# Fitting a helical minibinder to a Nitratidesulfovibrio thioesterase superfamily protein

A surface that mixes hydrophobic side chains with charged ones poses two problems at once: a binder must cover the nonpolar parts while leaving the charges access to water or a partner. This site, on a thioesterase superfamily protein from Nitratidesulfovibrio, presented hydrophobic residues on strands and helices, beside loops rich in arginine. The binder was a 64-residue protein with three helices.

Target sequence: MEHVRRFIAERDMFARHLGIEITEAARGYARAVMPLDAHHRNGVGMAHGGAIFAVADLAFAVACNTRGRVSVNLNTSISFLAPGKRGPLTAEAREISAARRVATYEIRITDGEGTLIAICQATAYSKDQPVPGMDSAGKSRSAD

Starting binder sequence: DSEEDAAELAKLSPAQLARVRQLEEMFDLLKSSPKGNEKTFEQVFLALFFNDQAKVAELRALLQ

Co-folded model of the target and the binder:
């Protein structure tokens, strides 16, 4: 899981700029956390919709690559359910359905009080190709 | 199984299929290119993953 985090999350300059950290990654799952500072807030002082999407997107990006195969996003939809008032924001991405090539993920976003502020549904496409530095079963790596 | 794959892909929108087609094209090019190696594979994956179309075009030219 460290290689998925390194290969994806550390190279996302926008996510780094926002202070998004991956705090957990497991098979078909990832959790991302983002502070809620002034730069993350909209004109009325609540979590900006774009910031909420950004923390969800990184959680999904890591989660869909935890099965050891190259995976990319095909689409994401987001529903905003409540204002995000207090940081940090937490996004949890979970695989909810998977076929051979296409998988569906749900991402739940909560604020620092535990309020569910948004939910995403996202589709991943997987190629039969190992993620660089991982095999298809997870953390076992080649010695090359 | 190609029948299973075809059924899965049939549910995708034209925009989603275009992205799948681009991904498949670039990985096919990696496999056939004399410059295909671990480093260029990494660059292709990251360019596709982050949807960096300028970098995809650059890598396509390099790998030909």
């Amino acid at each position: 899981m460290e290689h998925v985090r390194r290969f994806i999350a550390e190279r996302d300059m926008f996510a780094r700029h926002l202070g998004i950290e991956i705090t957990e990654a497991a098979r078909g799952y990832a959790r991302a956390v983002m502070p809620l500072d002034a730069h993350h807030r909209n004109g009325v002082g609540m979590a900006h919709g774009g910031a909420i999407f950004a923390v969800a997107d990184l959680a999904f990006a890591v989660a869909c690559n935890t099965r050891g195969r190259v995976s990319v996003n095909l689409n994401t939809s987001i529903s905003f359910l409540a204002p995000g008032k207090r940081g940090p924001l937490t996004a949890e991405a979970r695989e909810i359905s998977a076929a051979r090539r296409v998988a569906t993920y749900e991402i739940r976003i909560t604020d620092g009080e535990g309020t569910l502020i948004a939910i995403c549904q996202a589709t991943a496409y997987s190629k039969d190709q190992p993620v660089p530095g991982m095999d298809s079963a997870g953390k076992s790596r080649s010695a090359d | 199984d190609s029948e299973e794959d075809a059924a899965e892909l049939a549910k995708l929108s034209p925009a989603q299929l275009a992205r799948v087609r681009q991904l498949e094209e670039m990985f096919d090019l990696l496999k056939s290119s004399p410059k295909g190696n671990e480093k260029t594979f990494e660059q292709v994956f990251l360019a596709l993953f982050f949807n960096d179309q300028a970098k995809v075009a650059e890598l396509r030219a390099l790998l030909q």

All structures and outcomes here were computed predictions, not laboratory measurements. Each step was made on the current lead, the best design up to that point, and compared with it.

## Step 1: E24D

Binder E24, in helix 2, hydrogen-bonded to target Y125 and lay against target K127, forming a salt bridge. E24D was predicted to be neutral for binding. The shorter aspartate gave up the packing on K127 but kept both polar interactions, which probably explained the tolerance. The starting design remained the current lead.

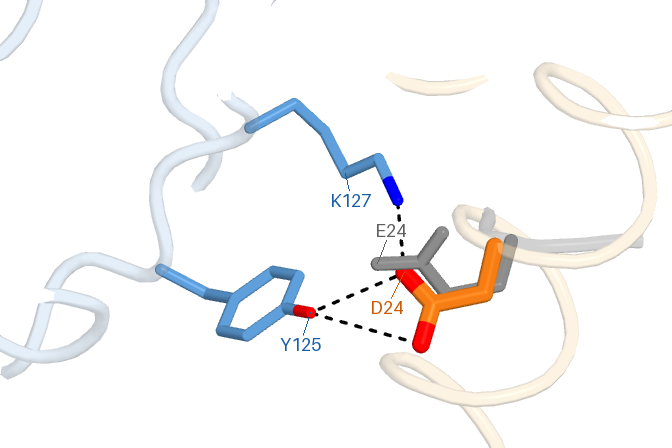
E24D with target Y125 and K127, showing the old side chain in gray, the new one in orange and target residues in blue. Throughout, dashed lines are the polar contacts of just the one model drawn; a bond that most other predictions lack is treated as absent in the text.

## Step 2: L23V+F41Y

Binder L23, in helix 2, rested on target V72, Y125 and K127, while F41, in helix 3, met target V70, Q129 and P132. After L23V+F41Y, predicted binding improved, and this variant became the current lead.

V23 kept Y125 and K127, although both it and binder F49 lost V72. Y41 let go of V70, kept Q129 and P132, and hydrogen-bonded to the backbone of target P130. That bond may have outweighed the lost packing, but neither substitution was tested alone.

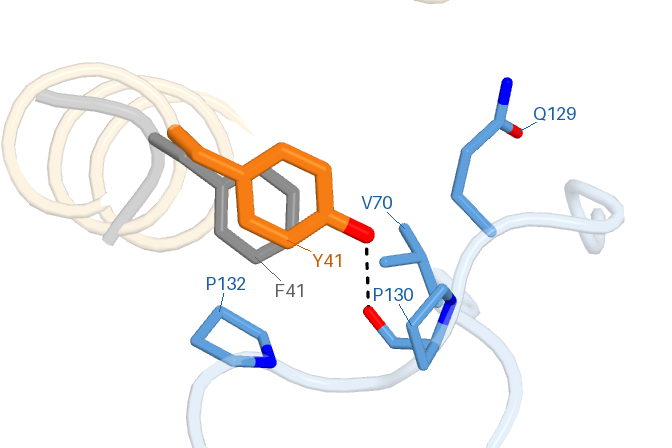
F41Y with target V70, Q129, P130 and P132.

## Step 3: K39E

Binder K39, in helix 3, had no lasting contact with the target. K39E left modelled binding essentially unchanged and was not kept. The glutamate found no partner either, so the charge reversal probably lay too far from the target to matter.

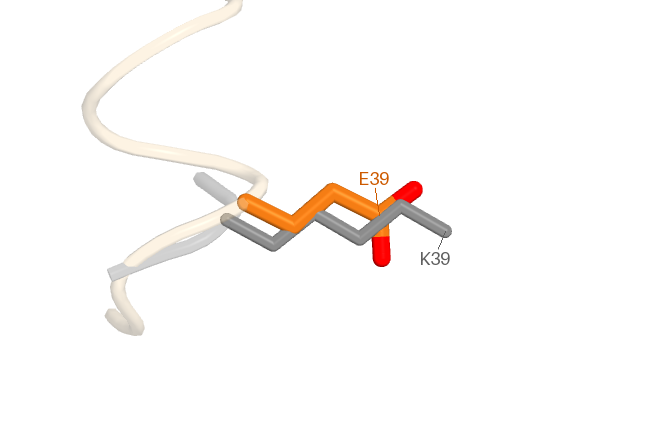
K39E, with no target residue near enough to draw.

## Step 4: V23G

Binder V23 sat against target Y125 and K127. Following V23G, the complex showed severely impaired binding in the prediction, and valine stayed. The binder could not be placed reliably, so its new contacts were unknown. Glycine has no side chain to bury and favors helices poorly, and either property could have contributed.

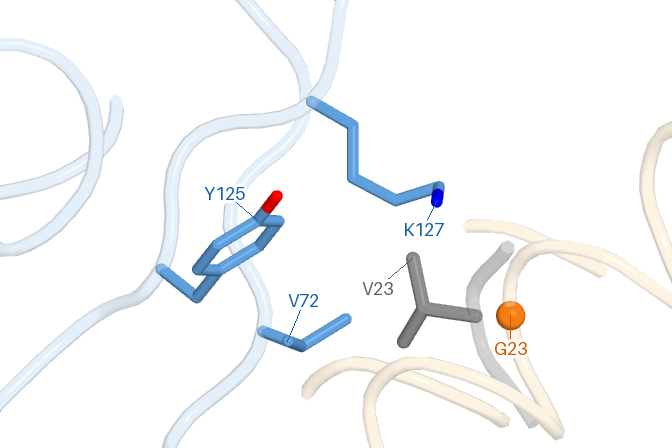
V23G with target V72, Y125 and K127.

## Step 5: V23M+F50K

Binder V23 touched target Y125 and K127, and F50, in helix 3, lay against target R11 and D12. The predicted change in binding for V23M+F50K was a decrease, and the pair was dropped.

M23 additionally reached target V70 and V72, K50 only grazed D12, and binder F49 traded target I8 for V72. Replacing a ring with a positive charge near R11 may have been costly, or methionine may have shifted the fit; the two effects could not be separated.

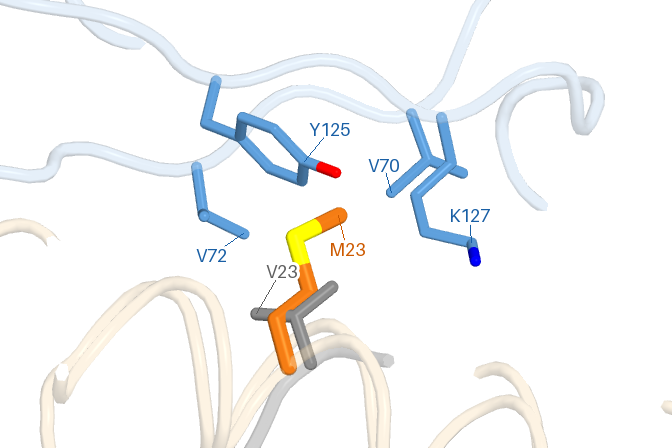
V23M with target V70, V72, Y125 and K127.

## Step 6: L48A

Binder L48, in helix 3, made only glancing contact with target V72. L48A was computed to be unfavorable for binding, so leucine was retained. Alanine brushed V72 in much the same way, leaving the loss unexplained by contacts. Leucine may have supported the binder's own fold.

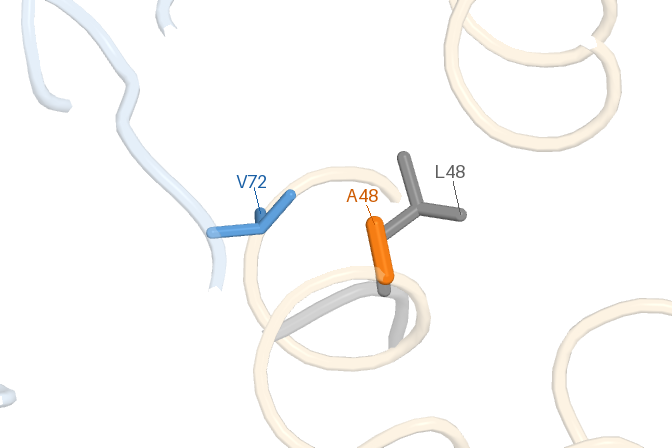
L48A with target V72.

## Step 7: F50Y

The ring of binder F50 leaned on target R11 and D12. After F50Y, predicted binding remained comparable, and the current lead stood. Tyrosine kept D12, lost the packing on R11 and hydrogen-bonded to the backbone of target I8. The new bond and lost packing plausibly offset each other.

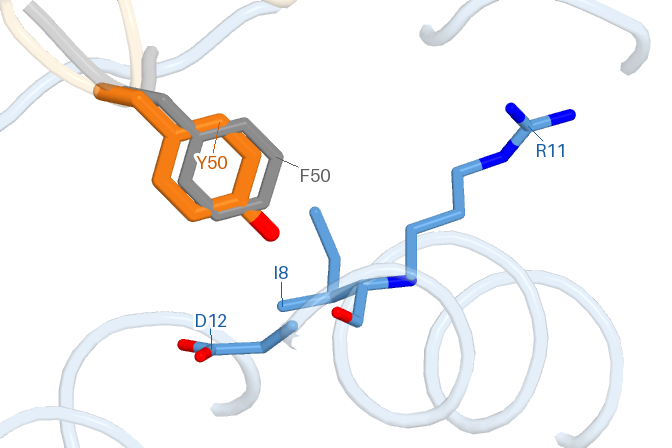
F50Y with target I8, R11 and D12.

## Step 8: D1E

Binder D1, at the N-terminus, formed a salt bridge with target R100. D1E left expected binding about the same and was not carried forward. Glutamate made no persistent contact, suggesting that the bridge had been worth little, as is common for charge pairs at mobile chain ends.

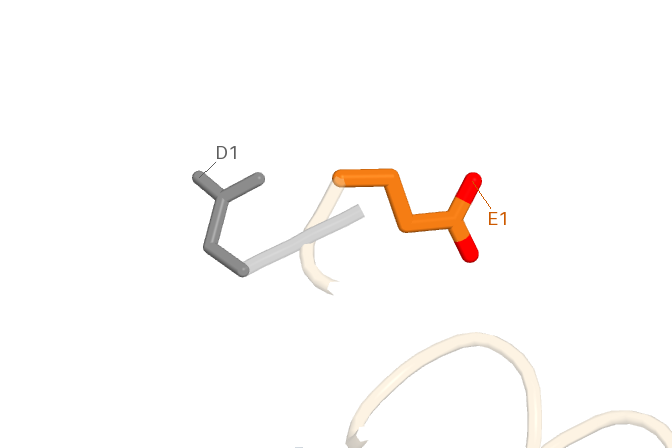
D1E, with the old binder laid onto the new pose and no target residue near enough to draw.

## Step 9: E4A

Binder E4, in helix 1, had no regular partner on the target. Following E4A, the modelled complex showed similar binding, and the substitution was set aside. Alanine also stayed clear of the target. Binder E8 stopped packing against target R100, apparently at little cost.

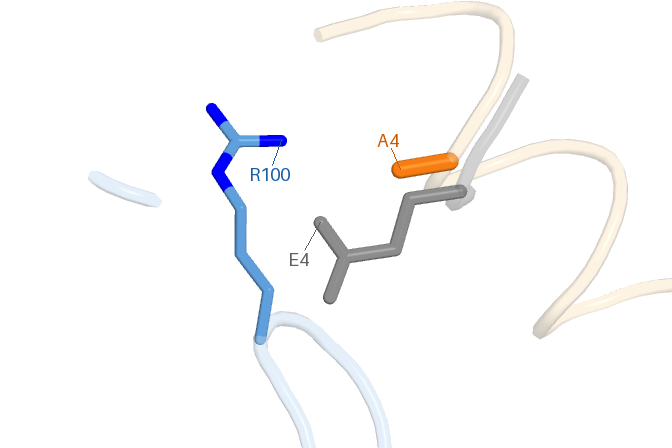
E4A with target R100.

## Step 10: V23M+F27I

Binder V23 contacted target Y125 and K127, while F27, one turn along helix 2, spanned target V70, K127 and Q129. For V23M+F27I, the prediction was a decrease in binding, and neither was kept.

M23 again added V70 and V72, but I27 held only Q129. Branched isoleucine may have lacked the ring's reach, although methionine, present in this pair and in step 5, could also have been responsible.

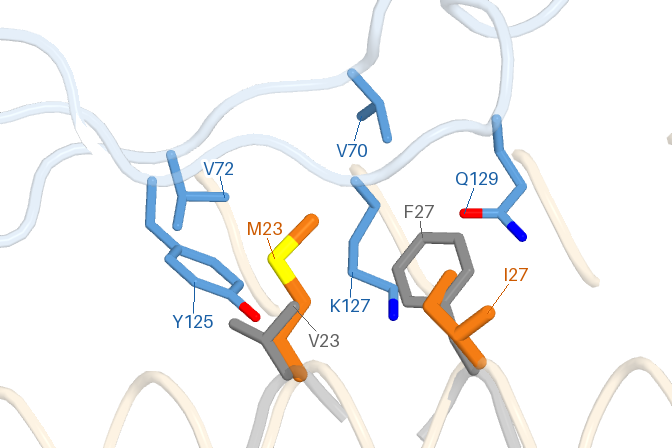
V23M+F27I with target V70, V72, Y125, K127 and Q129.

## Step 11: E24D

In the current lead, which carried L23V+F41Y, binder E24 lay against target Y125 and K127, with a hydrogen bond to the first and a salt bridge to the second. E24D was predicted to be favorable for binding and joined the current lead.

D24 kept all of these except the packing on K127, so contacts did not explain the gain. Since the same substitution had been neutral in step 1, the shorter acid perhaps suited the fit produced by L23V+F41Y. A substitution's value can depend on the sequence around it.

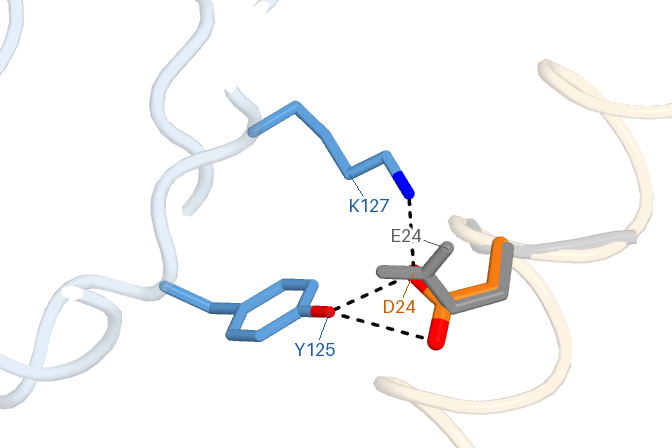
E24D with target Y125 and K127.

## Step 12: F49L

Binder F49, in helix 3, nestled against I8 and A61, both in target helices. After F49L, computed binding improved greatly, making this the current lead.

Leucine touched the same residues. Elsewhere, binder Q16 gained packing on target N75 and binder F45 on target N65, while binder E42 lost its salt bridge to target R11. The smaller hydrophobic side chain may have let the whole binder settle more snugly.

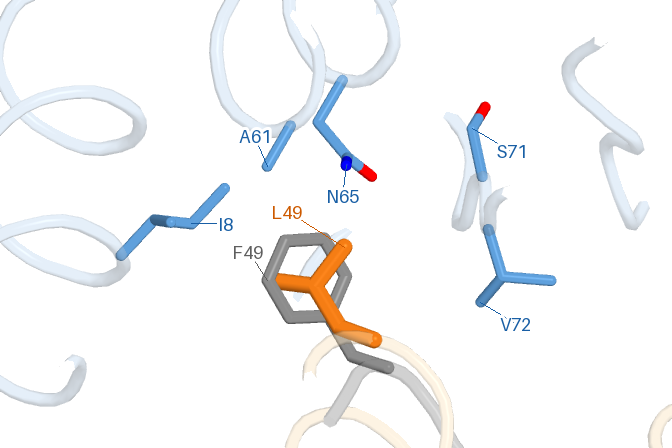
F49L with target I8, A61, N65, S71 and V72.

## Step 13: L30A

Binder L30, in helix 2, did not consistently touch the target. L30A weakened predicted binding and was discarded. Alanine made no stable contact either, so the interface offered no explanation. Leucine may have helped hold the binder's helices in position.

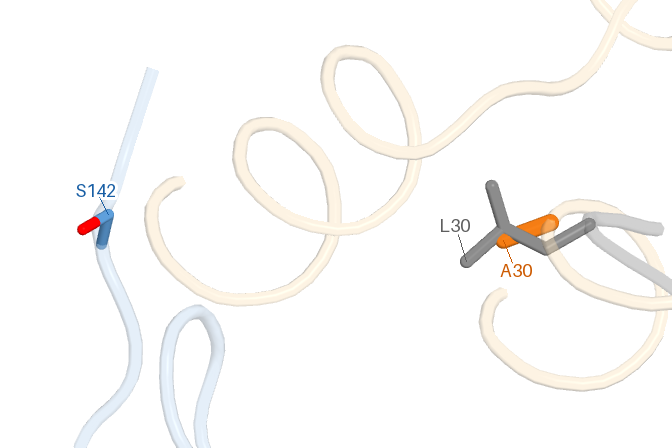
L30A with target S142.

## Step 14: D24Y

Binder D24 packed against and hydrogen-bonded to target Y125, and paired with the charge of target K127. Following D24Y, the complex showed greatly impaired binding in the model, so aspartate stayed.

Tyrosine merely skimmed both residues, although binder F45 gained target V131. The likely cause was the loss of both polar interactions when a bulky, neutral ring replaced the carboxylate.

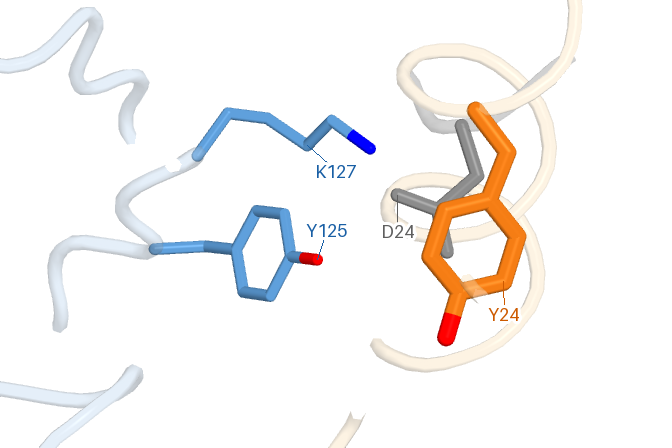
D24Y with target Y125 and K127.

## Step 15: F45L

Binder F45, in helix 3, lay among target F7, N65, V70 and P132. The computed effect of F45L was a decrease in binding, and phenylalanine was retained. Leucine kept the other partners but lost N65, suggesting that this space needed the broader ring. The exchange that had helped at position 49 thus did not transfer one helical turn away.

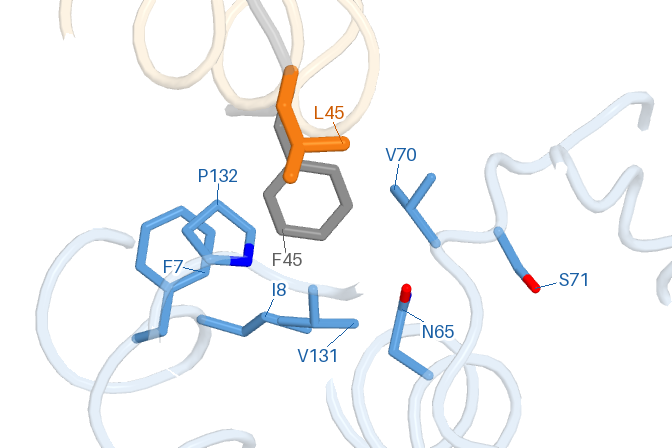
F45L with target F7, I8, N65, V70, S71, V131 and P132.

## Step 16: F27G+L46F

Binder F27 covered target V70, K127 and Q129, and L46, in helix 3, met target F7 and R11. F27G+L46F was predicted to be strongly unfavorable for binding and was rejected.

G27 had no lasting contacts, F46 kept the leucine's partners, and binder E42 regained its salt bridge to R11. Losing the ring and placing glycine in a helix seemed the likelier cause, but L46F was not tested separately.

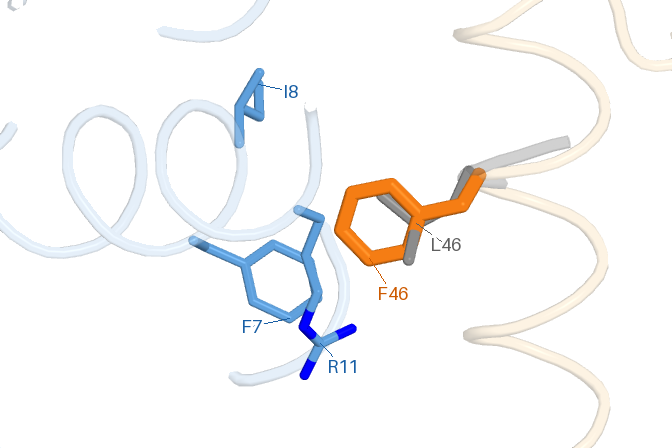
L46F with target F7, I8 and R11.

## The resulting design: L23V+E24D+F41Y+F49L

The best variant in the series was the one from step 12. Its predicted binding was far better than that of the start, and its interface was modelled with confidence.

Final binder sequence: DSEEDAAELAKLSPAQLARVRQVDEMFDLLKSSPKGNEKTYEQVFLALLFNDQAKVAELRALLQ

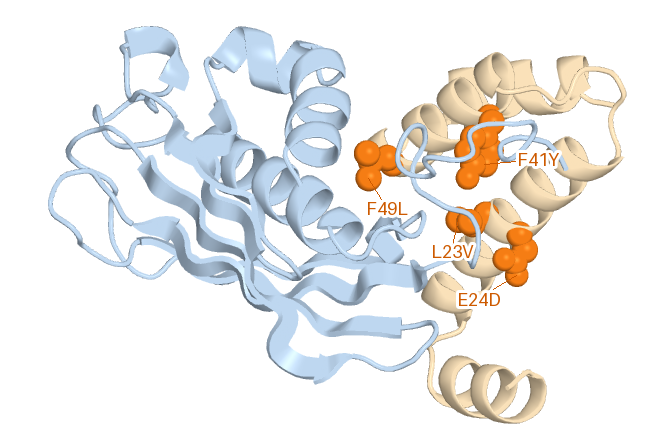
The whole final complex, with the target in pale blue, the binder in pale orange and side chains that differ from the start as orange spheres.

## What this target wanted from a binder

On binder helix 2, the predictions favored a compact hydrophobic residue at position 23 and an acid at 24, both facing target Y125 and K127. Valine and aspartate served best, alongside a tyrosine at 41 in helix 3 that reached the backbone of target P130. Phenylalanine appeared preferable at 27, although it was only replaced in paired substitutions.

On helix 3, they favored matching size to the local space: phenylalanine at 45, leucine at 49 against target I8 and A61, and either phenylalanine or tyrosine at 50. Binder D5 and E8 engaged the target's R100 and R101 loop, and binder L12, Q16, R19 and V20 surrounded target L74, but their preferences went untested.

The predictions argued against glycine at 23, tyrosine at 24, and trimming L30 or L48 to alanine despite their scant target contact. Pairs containing M23 or G27 also fared poorly, while the substitutions at binder positions 1, 4 and 39 made little difference.